# Side-chain changes in a nanobody designed against a DUF497 protein

The target was a DUF497-containing protein from Alphaproteobacteria.

Target sequence: MFLTEFEWDESKRLSNIDKHGIDFEDAIEVFLSPLIVAARSMGDEERHIAVGTAAGHVIAVVYTMRSGRCRVISARKARTNERKAYHAQVLGRHSSGTNGLEQG

Starting nanobody sequence, numbered sequentially along the chain: QVKLQESGGGLVQPGGSLRLSCASSVPLSTFFFMGWYRQAPGKQRELVAGIQSYGSTNYADSVKGRFTISRDDAKNTVFLQMNSLTTEDTAVYYCNAIQLRSKRLVDYWGQGTQVTVSS

The two are predicted to dock like this:
């Protein structure tokens, strides 16, 4: 497990609960199970989208890395294409082996 | 303070079964993840089975179909049912749990319980 320290803007945490019904504190669970990650450029900072499970749902967590900490930017329920990609990769990975240390 | 205590290890013949238990000093609902790791002499500790807060499970390929992880929230206990054991399953088995404390993932480990599969 490589991501162990987190940070976020508290006002963003509260607005994310209001907008998406997901608390960043609960969203962190996504990093403790098989997940897929995509990179996305946002201005002069590279952001990542982790798709995985938390609280019984497949969610998407947008984050960036700062000084060894994972800065959570937003968390939402995964879109249909994201859920399909997640299940295809997780089932294929599960059938052909584990994803190493992330599983564990 | 969180404490994890394993039990249920022992000596068993190939083809036999064992059920490991891990008792937690705190409610299981406080953990994002609980799991069983094992370490054989001269090998690295490896994940055997894990269970997430809402019941999703995962297993190492080597134990899939033979081992089952489960939890009993009322008893604050996680179980590993081990069937069809082989000598390759001989190891010390460790209970692990992970929770978020002050924006940091913290893991806890039990002392371990020995499983020996031998004729």

All structures and binding effects were computed rather than measured, and should be read as predictions.

## 1. Y54L

The binder received Y54L in CDR2, and the outcome was a large decline in predicted binding. The tyrosine had rested against target loop residues A55 and G56, whereas the leucine candidate could not be placed with confidence. A branched, purely nonpolar side chain may suit this backbone-rich surface poorly. The starting design remained the current lead.

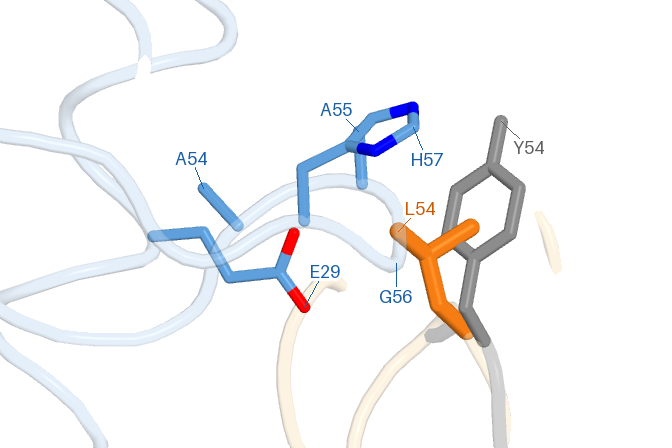
Y54L overlaid on the earlier pose near target E29 and A54 to H57, with the old side chain in gray, the new one in orange and target residues in blue. Dashes in these pictures mark polar contacts in a single prediction; a bond that most other predictions lack is treated as absent in the text.

## 2. N58Y

N58Y in CDR2 made predicted binding weaker. The asparagine had only grazed target Q103, and the candidate had no reliable binding mode. So slight a contact did not explain the loss, although the larger side chain may have been hard to accommodate. The change was dropped.

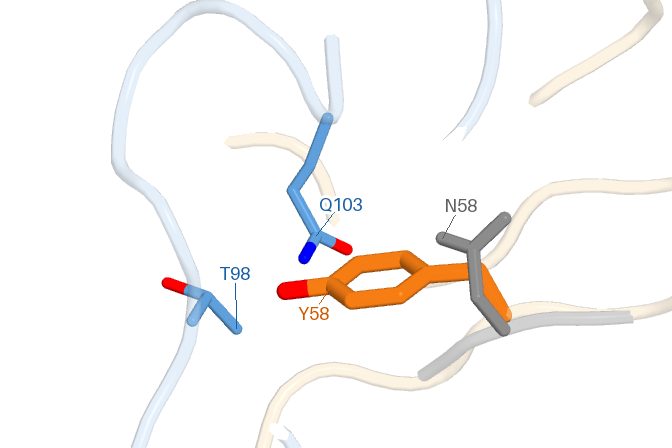
N58Y overlaid on the earlier pose near target T98 and Q103.

## 3. F33V

The candidate with F33V in CDR1 was predicted to bind the target worse. The phenylalanine had made marginal contact with target L32, and valine left the placement uncertain. The ring may have helped cover that leucine or support the binder's own loops, and it was retained.

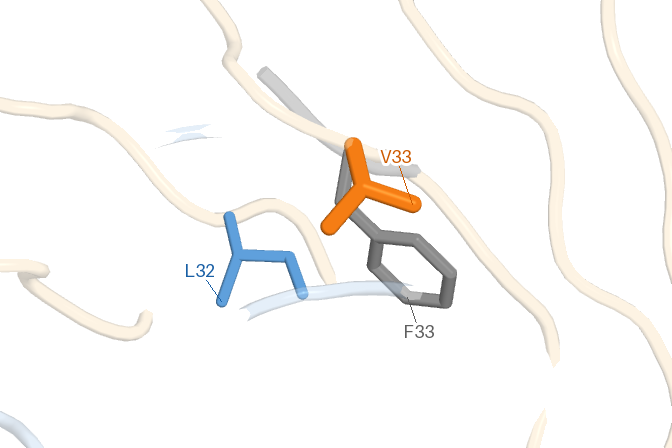
F33V overlaid on the earlier pose beside target L32.

## 4. L105F

With L105F in CDR3, modelled binding improved relative to the current lead. Like the leucine, the phenylalanine lay against target M1, T4, F6, I28 and L32 and formed a backbone-to-backbone hydrogen bond with T4. The larger ring plausibly filled this mostly hydrophobic patch better.

The pose also shifted: binder Q52 gained packing against target E29 and hydrogen bonds to target S33 and the T53 backbone. This candidate became the current lead.

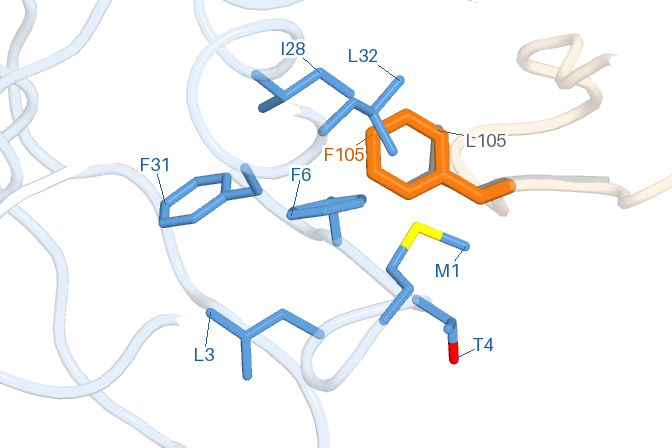
L105F among target M1, T4, F6, I28 and L32.

## 5. D107E

D107E was introduced in CDR3, with essentially no change in predicted binding. The longer glutamate settled against target M1, which the aspartate had only brushed. Contact with a potentially mobile chain end appeared to add little, and the change was not kept.

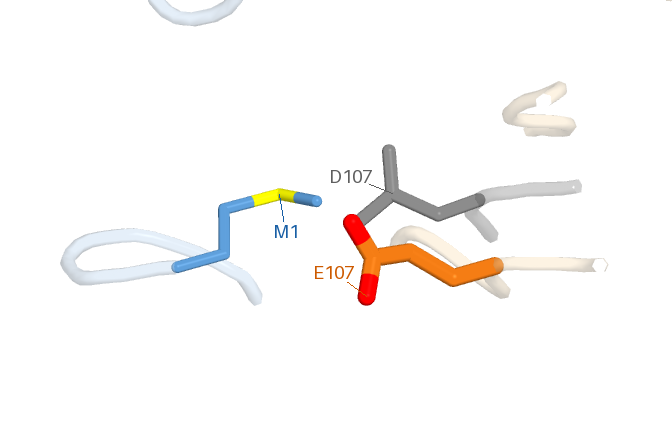
D107E beside target M1.

## 6. R104E

R104E in CDR3 made computed binding much weaker. The arginine had packed against E5 in a target strand and formed a salt bridge with it, while glutamate gave no dependable pose. Reversing the charge probably set two acidic groups against each other. Arginine was retained.

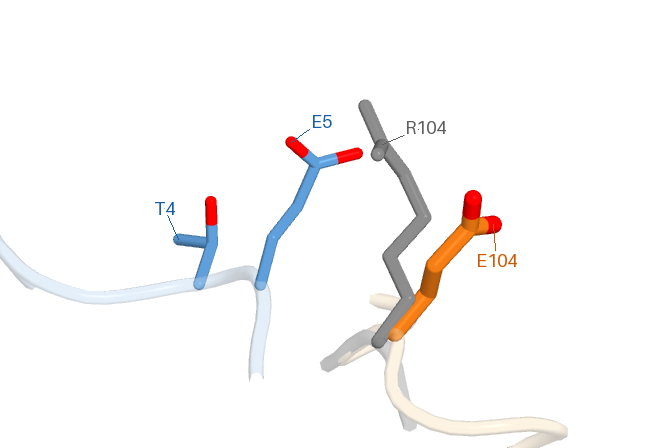
R104E overlaid on the earlier pose near target T4 and E5.

## 7. R104G

The R104G candidate was predicted to bind far worse and was discarded. Glycine removed the side chain that had paired with target E5, and the complex could not be modelled confidently. Its flexibility may also have loosened the flanking binder residues K103 and F105, whose backbones had bonded to target F6 and T4, respectively.

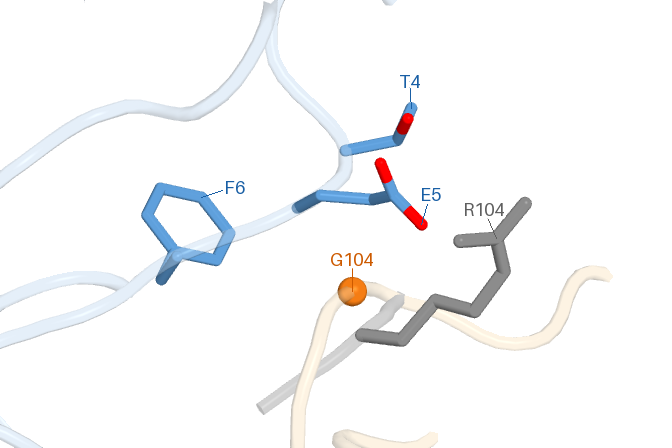
R104G overlaid on the earlier pose along target T4, E5 and F6.

## 8. Y54Q

With Y54Q, predicted binding stayed about level with the current lead. Glutamine kept the contact with target A55 but not G56, the pose shifted, and binder F105 lost its contact with target M1.

Since leucine had fared badly, albeit in the starting design, this position may favor a side chain with a polar end, aromatic or not. Tyrosine was carried forward.

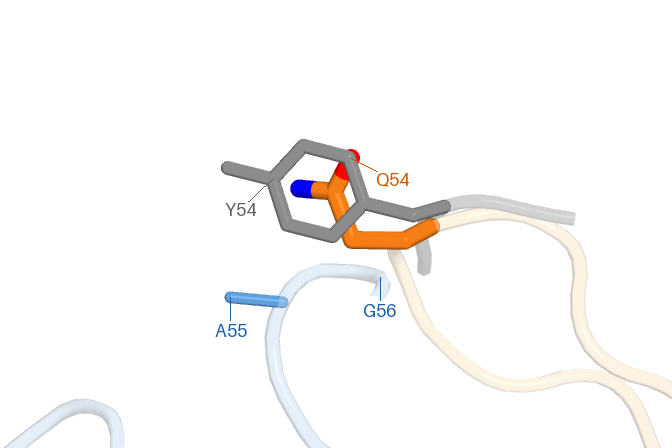
Y54Q beside target A55 and G56.

## 9. Q52L

The change Q52L was made in CDR2, and predicted binding declined sharply. The glutamine had lain against target E29 and S33 and hydrogen-bonded to S33 and T53, including the T53 backbone. No trustworthy pose emerged with leucine, probably because its side chain, though similar in size, cannot form those bonds. Glutamine stayed.

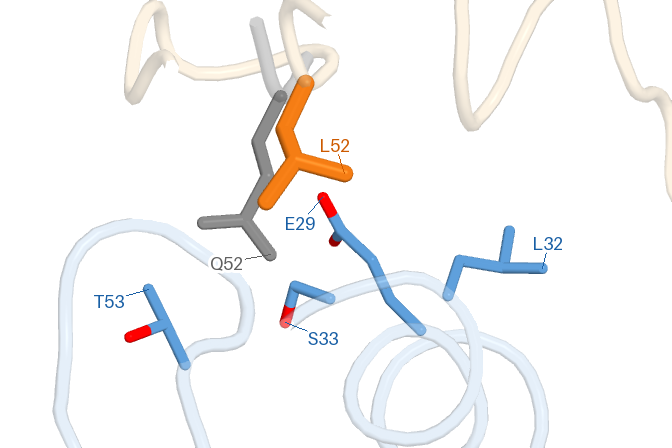
Q52L near target E29, L32, S33 and T53.

## 10. S53R

S53R in CDR2 made predicted binding stronger. The serine had hydrogen-bonded to target E29 through both its side chain and its backbone. Arginine kept the backbone bond and formed salt bridges with target D26 and E29, while binder F32 gained contact with target E25.

D26 and E29 lie about a turn apart on a target helix, a spacing likely to suit a long, positively charged side chain. The current lead became S53R+L105F.

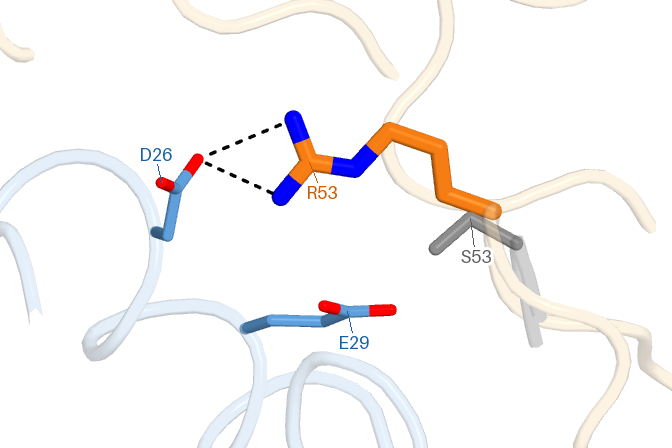
S53R beside target D26 and E29.

## 11. R104T

The R104T candidate was expected to bind about as well as the current lead and was not adopted. Threonine gave up the salt bridge to target E5 and only skimmed T4 and E5, so the bridge appeared dispensable, at least with S53R present.

Threonine may have been tolerated because it brought neither the negative charge of glutamate nor the flexibility of glycine, although those were tested in an earlier lead.

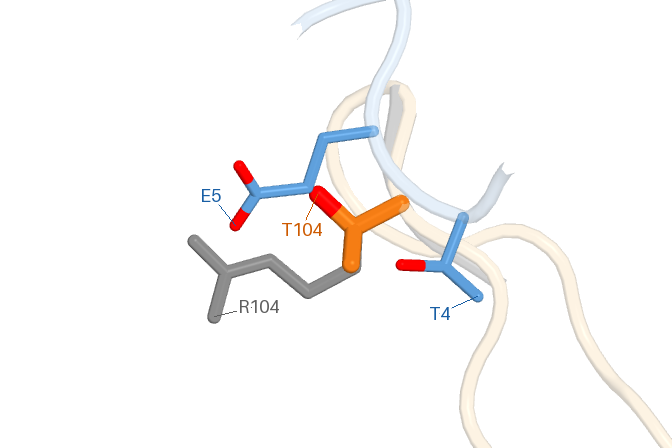
R104T near target T4 and E5.

## 12. D107E

With D107E added to S53R+L105F, modelled binding was essentially unchanged. Neither acidic side chain held a persistent contact with the target, consistent with a conservative change outside the interface. The current lead stood.

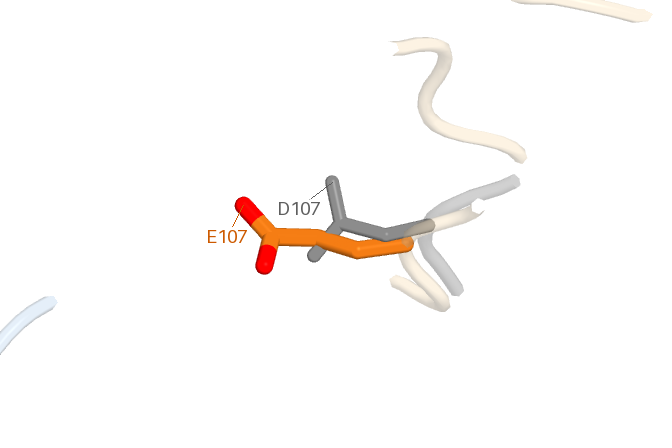
D107E, with no target residue close enough to be drawn.

## 13. N96V

The binder received N96V at the base of CDR3, with no appreciable change in predicted binding. Neither residue engaged the target steadily. Binder Q52 lost a hydrogen bond to target T53 at no evident cost. The change was not carried forward.

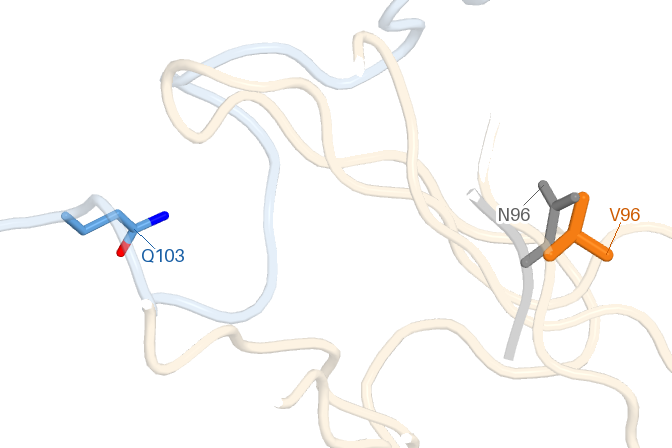
N96V with target Q103.

## 14. F32N

F32N in CDR1 made predicted binding much stronger. The phenylalanine had rested on target E25, E29 and L32, whereas asparagine packed against E29 and hydrogen-bonded to it. Binder Q52 also moved its packing from target E29 to T53.

A small hydrogen-bond donor probably suited this acidic part of the helix better than a bulky nonpolar ring. The current lead became F32N+S53R+L105F.

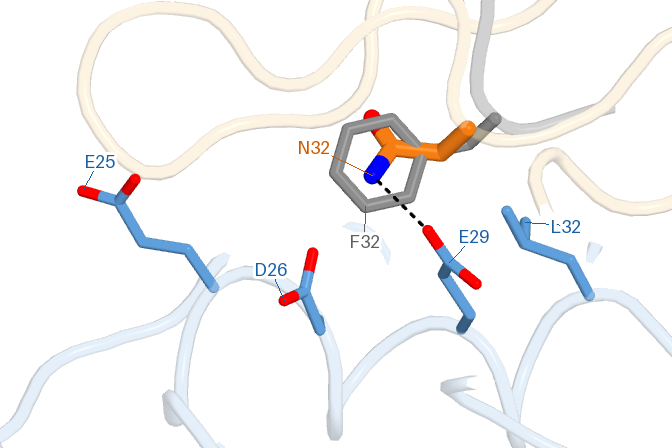
F32N near target E25, D26, E29 and L32.

## 15. D107E

The candidate adding D107E to F32N+S53R+L105F was predicted to bind about the same. Neither aspartate nor glutamate made a lasting target contact, so the extra length appeared to offer nothing. Aspartate was kept.

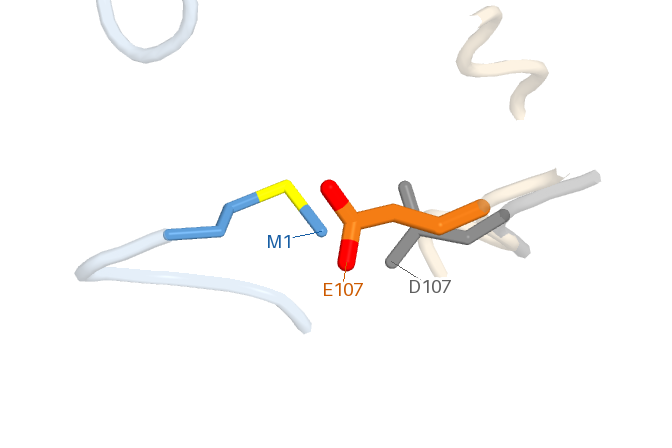
D107E with target M1.

## 16. F105R

With F105R, computed binding deteriorated relative to the current lead. Arginine preserved the backbone bond to target T4 and the packing against T4 and L32, and it reached target F2 and the F31 backbone. However, the ring's contacts with target F6 and I28 were lost.

Elsewhere, binder F33, L47 and L100 gained contacts with target S33, P34 and E29, respectively. Binder N32 lost its packing against target E29, and binder Q52 lost hydrogen bonds to target T53 and the E29 backbone. The additions apparently could not offset these losses and a charge in a hydrophobic patch. Phenylalanine was retained.

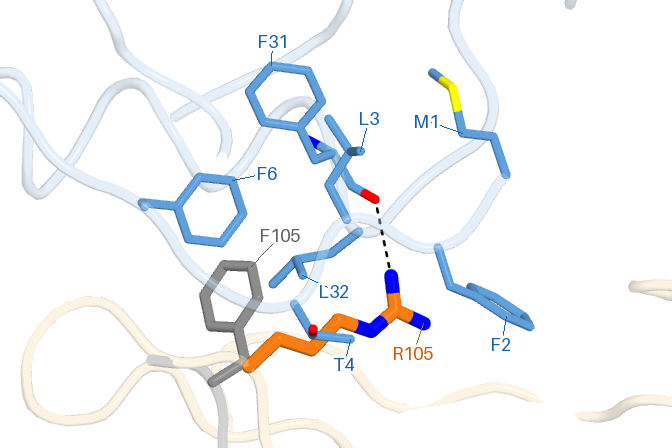
F105R among target F2, T4, F6, F31 and L32.

## 17. N58M

N58M was introduced, and the outcome was a decline in predicted binding. In the current lead the asparagine lay against target P34, and methionine touched both S33 and P34, so the contacts did not explain the decline. Together with N58Y, the result suggested a preference for a small polar residue. The change was rejected.

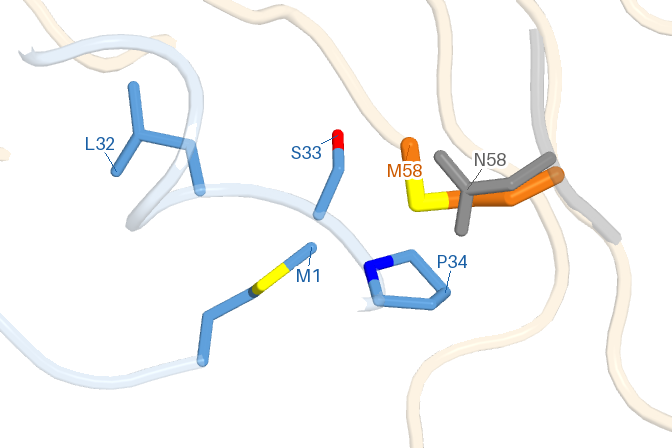
N58M near target M1, L32, S33 and P34.

## The best design and what the target favors

The best design overall was F32N+S53R+L105F, which was predicted to bind far better than the starting nanobody and had a confidently modelled interface.

Final sequence: QVKLQESGGGLVQPGGSLRLSCASSVPLSTFNFMGWYRQAPGKQRELVAGIQRYGSTNYADSVKGRFTISRDDAKNTVFLQMNSLTTEDTAVYYCNAIQLRSKRFVDYWGQGTQVTVSS

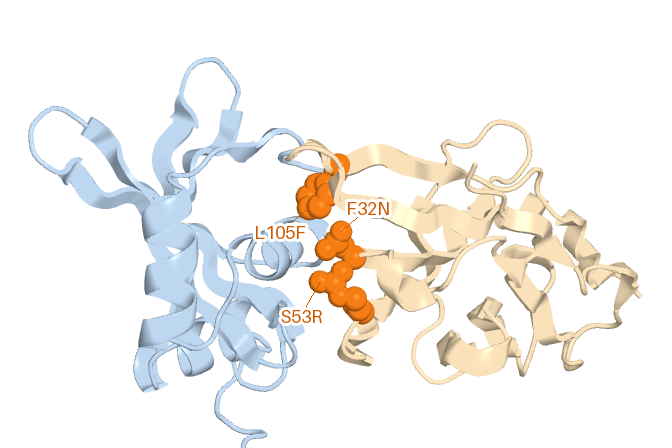
The whole final complex, with the target in pale blue, the binder in pale orange and the side chains from F32N+S53R+L105F as orange spheres.

At the acidic part of the target helix, the predictions favored polar and positive partners: asparagine at binder position 32 for target E29, and arginine at 53 for target D26 and E29. Nearby, they favored glutamine at binder position 52, hydrogen-bonded to target S33 and T53. Tyrosine or glutamine at binder position 54 suited target A55, and asparagine was preferred at 58, beside target P34.

At the hydrophobic patch of target F6, I28 and L32, they favored phenylalanine at binder position 105, with binder F33, I98 and L100 adding nonpolar contacts along the helix. The backbones of binder K103 and F105 paired with target F6 and T4. Between them, position 104 accepted arginine or, with S53R present, threonine.

The predictions argued against leucine at binder positions 52 and 54, valine at 33, bulkier residues at 58, glutamate or glycine at 104, and arginine at 105. The changes tried at 96 and 107 made little difference. Overall, the models favored matching each side chain to the local chemistry of the target over simply adding contacts.